Designing a nanobody against mouse pregnancy-specific glycoprotein 22

The target is the Ig-like V-type domain of mouse pregnancy-specific glycoprotein 22. The site lies mostly on beta strands, where hydrophobic side chains sit among polar and charged ones.

Target sequence: PVPPHAAEGERVLLQVHNLPEDVQTFLWYKGVYSTQSFKITEYSIVTESLINGYAHSGREILFINGSLLLQDVTEKDSGFYTLVTIDSNVKVETAHVQVNV

Starting nanobody (VHH, 124 residues): EVQLVESGGGLVQPGGSLRLSCAASGFTSSIKTMGWFRQAPGQEREFVALILLRTGFTDYSDSAKGRFTISRDNAKNTVYLQMNSLKPEDTGVYFCAAARTDLVSDLPSLYDYWGQGTQVTVSS

Here is the predicted structure of the unmutated complex.
Amino acid sequence: PVPPHAAEGERVLLQVHNLPEDVQTFLWYKGVYSTQSFKITEYSIVTESLINGYAHSGREILFINGSLLLQDVTEKDSGFYTLVTIDSNVKVETAHVQVNV
Amino acid sequence: EVQLVESGGGLVQPGGSLRLSCAASGFTSSIKTMGWFRQAPGQEREFVALILLRTGFTDYSDSAKGRFTISRDNAKNTVYLQMNSLKPEDTGVYFCAAARTDLVSDLPSLYDYWGQGTQVTVSS
């Protein structure tokens, strides 16, 4: 899919088209590194728990299909975002999405 | 415990409008999302609309977009579904539902509390 391109104050949807059917957890990070300090949000399907990380700004909305909506974006929201998924076999996949504001 | 009570259902002609209300009571501080589902006879419950209570974000099913509006009265722990341009296929029992999470979902299993439903009939 085409990377999101938005003006300041608009919404940006980081769309996920093919979340694995057996996914158990998905996580979003600001940037290309999947470390604790960059975590935006995480959802565990198994425990039905939504956890916001240190990088969560309060302007993010997570969808059950894995998509992430960024509200009221500014230039500071530009850059890479990383989706990490963990399936039932503990297989980890990563995908990077670039946002231009 | 949270109780949800729907009202506003009824009989309406095609093209007409109804406004459904859902009042939440009990331990309402736990609720993060409220929404509406509907069920026609012989069908599974179908997502209609949701609202995230903290942010005011709303989402709709394809069949509801452009015709239905979900809203909230912050002072009364009440949400509404304004239904315009009603069609016979909108007929069914409409349920209010609430969830303890901000996750946007059209899956009934993620909603923790349910009302008893209110009948909407759109007759030709």

Numbering is sequential along each chain, not by an antibody scheme. All structures and binding changes here are computed predictions, not measurements. Each mutant is made from the best design so far, called the parent.

What's the likely effect of L103→W? This leucine, in the binder's CDR3 loop, rests against target Y43, L62, F63 and I64. Likely a large loss in predicted binding. The mutant has no reliable pose to inspect, but tryptophan may be too bulky for this patch.

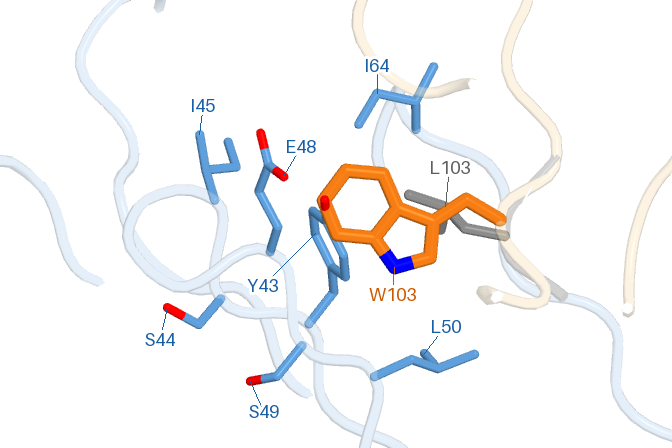
L103→W overlaid on the parent's pose near target Y43, L50 and I64, with the old side chain gray, the new one orange and target residues blue. Dashes in these pictures mark polar contacts in a single prediction; the description keeps to bonds found in a majority of the models.

Is D102→L likely to harm binding, when this CDR3 aspartate only grazes target L50 and L62? Yes, the predicted harm is severe, and the binder's placement becomes uncertain. Such light contacts don't explain the loss. The aspartate may help shape the loop.

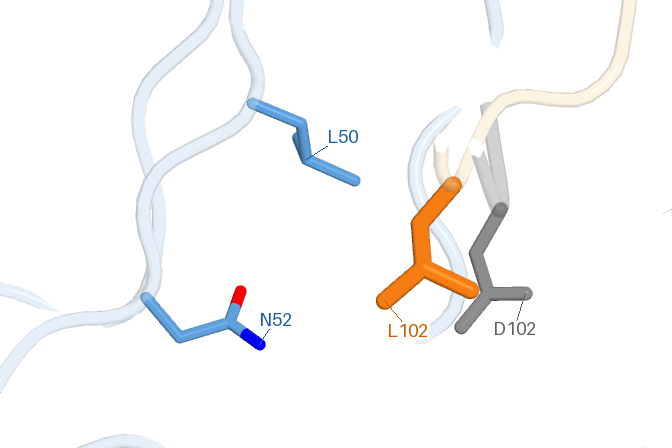
D102→L overlaid on the parent's pose, beside target L50 and N52.

Is the mutant with F57→I and L103→T a worse binder than the parent? Binder F57, in CDR2, lies against target I61, F63 and L69, while L103 covers the patch around target Y43. Yes, it is predicted to be far worse. No convincing complex emerges. Both replacements are smaller and branch near the backbone, so either could spoil the packing.

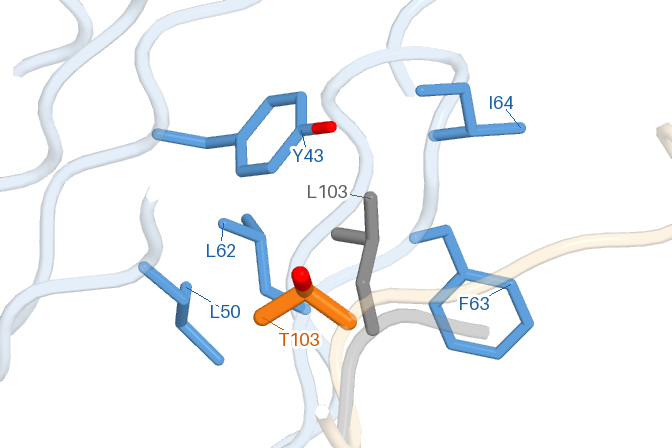
L103→T on the parent's pose, among target Y43, L62, F63 and I64.

Is binding worse or better with F57→M and L103→D, which alter the binder's contacts with those same two patches? Much worse, by prediction, with no dependable pose. Burying a charged aspartate among hydrophobic residues is a plausible cost, though losing the ring at 57 may also matter.

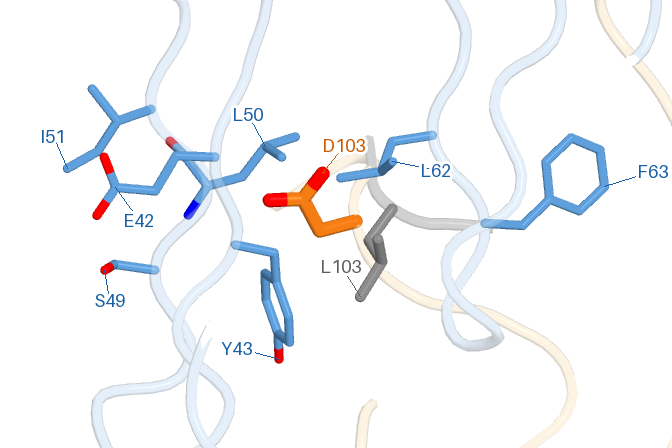
L103→D on the parent's pose, near target Y43, L50 and L62.

What is V104→F likely to do? This CDR3 valine touches target F63, and its backbone hydrogen-bonds to the backbones of target L62 and I64. Binding is expected to drop sharply, and the binder finds no clear position. Backbone bonds need close alignment, which a larger side chain might disturb in this parent.

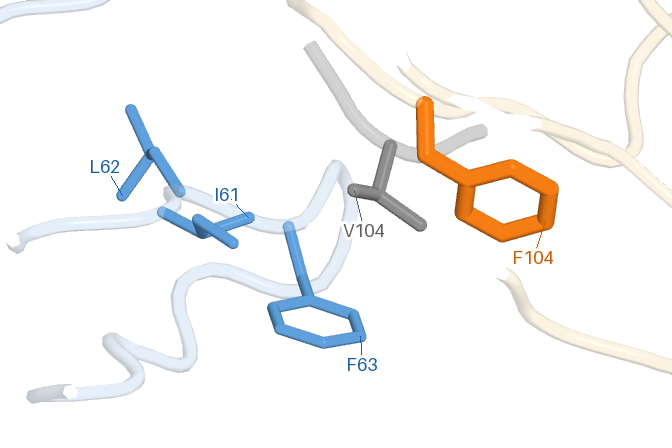
V104→F on the parent's pose, beside target I61, L62 and F63.

Are L103→F and V104→W likely to be harmful together? They replace the binder's leucine against target Y43 and its valine against target F63. Yes, a heavy loss is predicted. The pose is unresolved, and adjacent aromatic rings may crowd the loop, though neither mutation can be blamed alone.

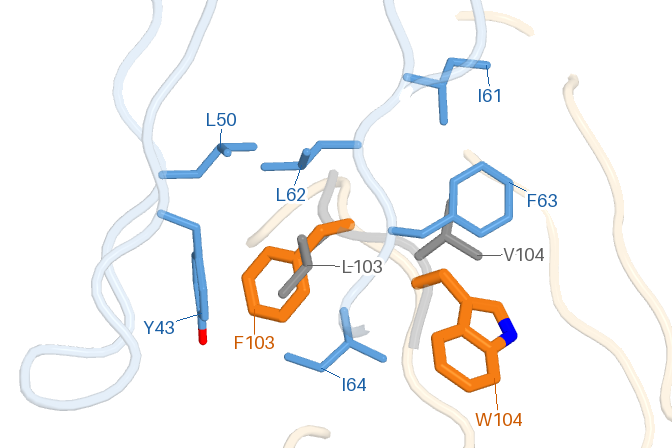
L103→F and V104→W on the parent's pose, near target Y43, L62, F63 and I64.

Does the T101→N mutant bind worse than the parent, whose CDR3 threonine just brushes target L50? No, it is predicted to bind better, and it becomes the parent. Asparagine sits more fully against L50, and binder R54 in CDR2 gains a hydrogen bond to the backbone of target E60. The benefit may therefore come partly from a small shift in how the whole binder sits.

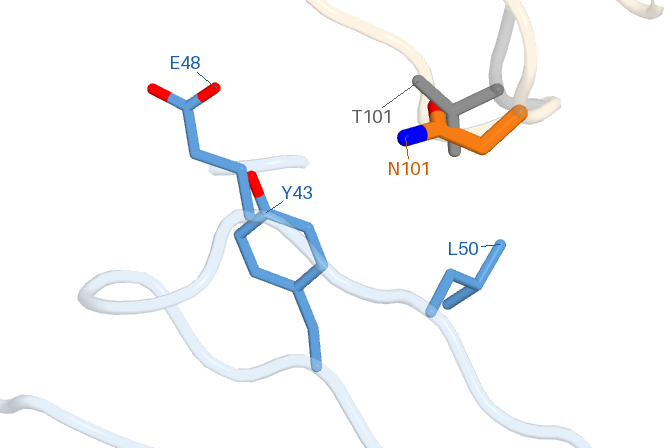
T101→N beside target Y43, E48 and L50.

Is binding worse or better with T55→P and V104→Y? Binder T55, in CDR2, skims target G58, I61 and Q71, while V104 makes the backbone bonds beside target F63. The computed result is far worse, with no trustworthy pose. Proline could distort CDR2, tyrosine could upset the backbone pairing, or both.

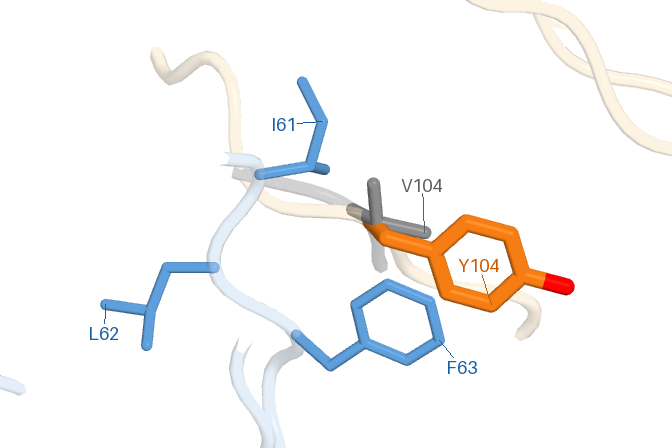
V104→Y beside target I61, L62 and F63.

What's the likely effect of T55→L with F57→E, changing both that lightly engaged threonine and the binder's ring on target I61, F63 and L69? Likely a steep fall in modelled binding. The mutant cannot be placed reliably. Glutamate seems a poor match for a hydrophobic patch, but its effect is not separated from the leucine's.

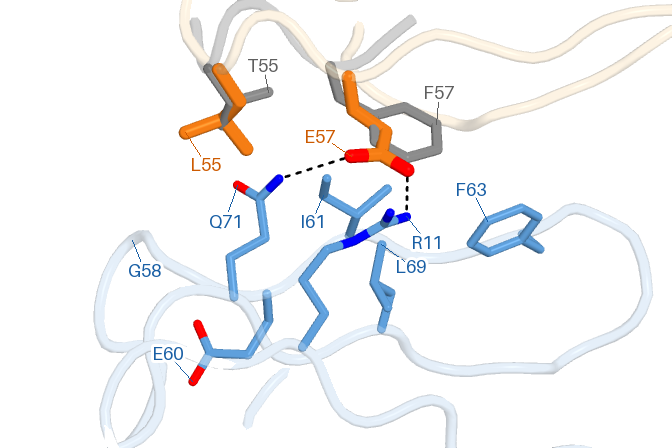
T55→L and F57→E near target I61, F63, L69 and Q71.

Is pairing L103→M with L110→F likely to hurt binding? Binder L103 contacts target Y43, L62, F63 and I64, and L110, also in CDR3, leans on target E48 and I64. No, the prediction is a large gain, and both mutations join N101 in the new parent.

Methionine keeps target Y43, L62 and I64 and trades F63 for L50, while F110 only grazes Y43 and I64. Elsewhere, binder N101 gains a hydrogen bond to the backbone of target E48, and binder L107 settles against target I64. A flexible, unbranched methionine may let the loop seat better, but the credit belongs to the pair.

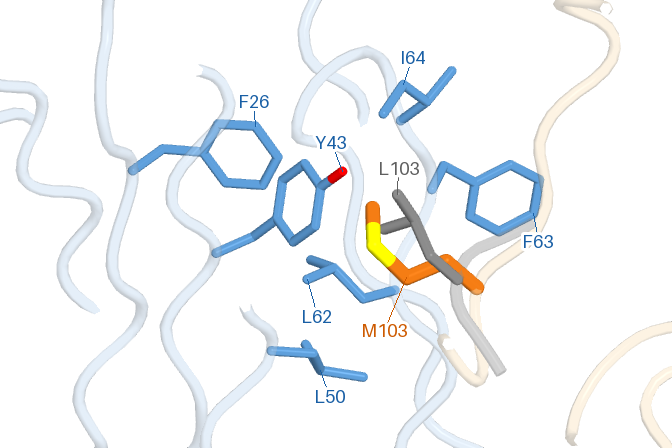
L103→M among target Y43, L50, L62 and I64.

Is the mutant carrying D102→T and S105→Q worse than this parent? In CDR3, D102 lightly touches target L50 and S105 rests on target I64. Yes, its predicted binding is much worse, and its pose is uncertain. Glutamine may be too long for the serine's place, though the earlier loss at 102 suggests that removing the aspartate could be enough.

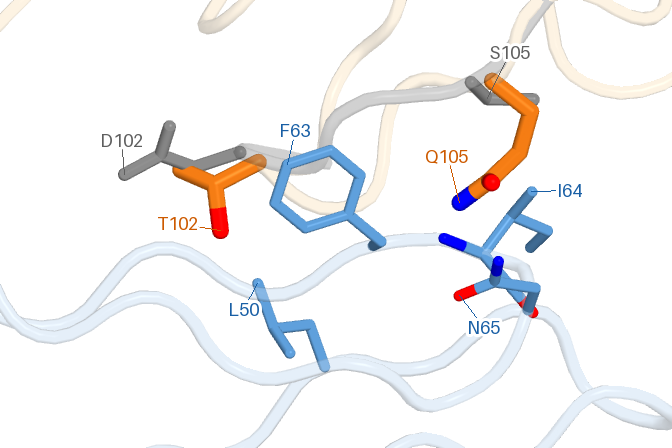
D102→T and S105→Q on the parent's pose, near target L50, I64 and N65.

Is binding worse or better with N101→S? The binder's asparagine lies against target L50 and hydrogen-bonds to the backbone of target E48. Far worse, as modelled. Serine makes only glancing contact with target Y43 and E48. Binder M103 slips from L50 back to F63, and binder L107 leaves I64. Serine is probably too short to replace asparagine, whose contacts seem to help position the rest of the loop.

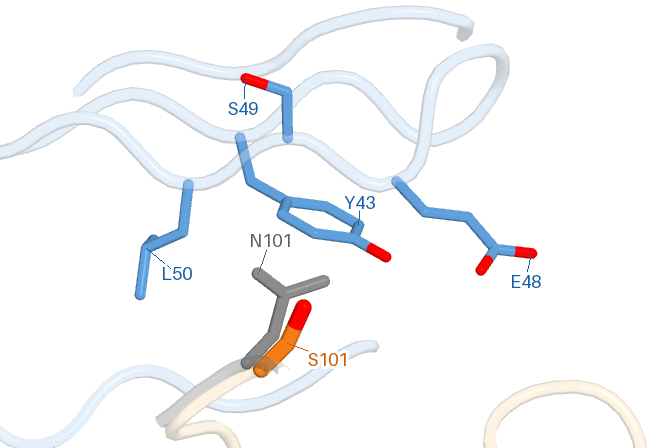
N101→S beside target Y43, E48 and L50.

What is F110→V likely to do, given that the binder's ring hardly meets target Y43 and I64? A loss in binding is expected. Valine retains just a faint contact with I64, and again binder M103 swaps L50 for F63 while L107 loses I64. The phenylalanine may support the loop's arrangement more than it grips the target.

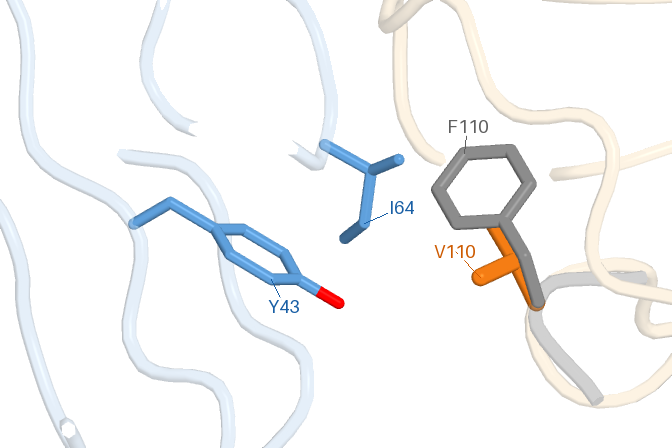
F110→V near target Y43 and I64.

Is M103→Y likely to be harmful where the binder's methionine nestles among target Y43, L50, L62 and I64? Yes, predicted binding falls greatly, leaving no credible pose. As with tryptophan, a rigid ring probably fits this space poorly.

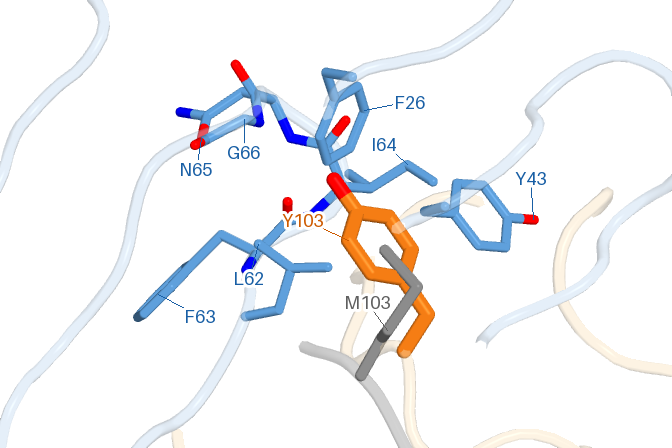
M103→Y on the parent's pose, near target F26, Y43, L62 and I64.

Is the L52→Q mutant worse than the parent, whose CDR2 leucine presses on target I61? Yes, it is computed to be far worse. No firm placement results, perhaps because a polar amide cannot stand in for leucine's hydrophobic contact.

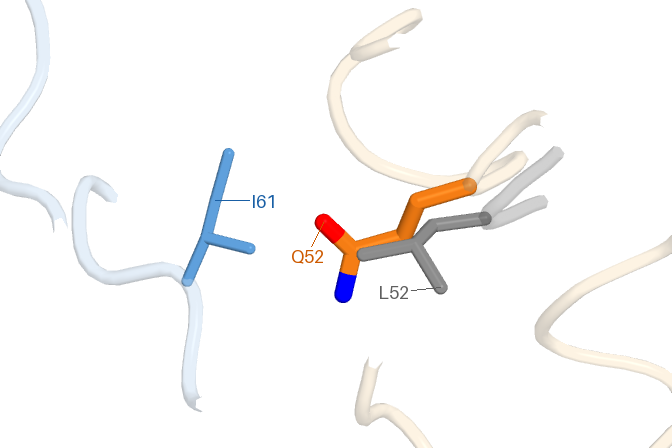
L52→Q beside target I61.

Is binding worse or better with F57→W and V104→W? Binder F57 covers target I61, F63 and L69, and V104 touches F63 while pairing with the target backbone. Worse, the prediction says. W57 keeps I61 and L69 but loses F63, and binder R54 loses its hydrogen bond to target E60. W104 preserves valine's backbone bonds and its contact with F63, so a large ring can fit there in this parent. The lost contacts point toward CDR2, though neither mutation is tested alone.

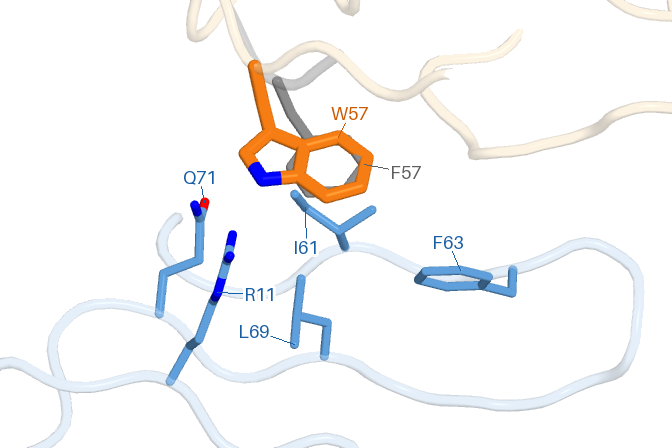
F57→W near target I61, F63 and L69.

The best design carries T101→N, L103→M and L110→F. It has a confidently modelled interface and is predicted to bind far better than the start.

Its sequence: EVQLVESGGGLVQPGGSLRLSCAASGFTSSIKTMGWFRQAPGQEREFVALILLRTGFTDYSDSAKGRFTISRDNAKNTVYLQMNSLKPEDTGVYFCAAARNDMVSDLPSFYDYWGQGTQVTVSS

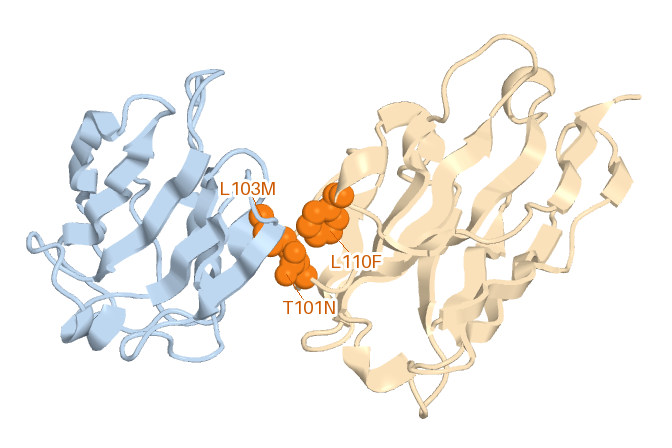
The whole final complex, with the target pale blue, the binder pale orange and the side chains changed from the start as orange spheres.

Against this target, the predictions favor hydrophobic packing held in register by hydrogen bonds to the target's backbone. In CDR3, they favor asparagine at 101 against target E48 and L50, and flexible methionine at 103 together with phenylalanine at 110. Valine at 104 pairs with the backbone of target L62 and I64, while binder S105 and L107 flank I64. Binder D102 is worth keeping despite its sparse contacts.

In CDR2, they favor leucine at 52 on target I61 and phenylalanine at 57 across target I61, F63 and L69, with binder R54 reaching the backbone of target G58 and E60. Target E48 forms a salt bridge with binder R100 but also lies near the like-charged binder D112, and no mutant tests either position.

The predictions disfavor rings at 103, a polar replacement at 52, and smaller side chains at 101 or 110. Polar or charged residues at 57 and 103 also fare badly, though they appear only in double mutants, and no mutant with an aromatic residue at 104 improves on its parent.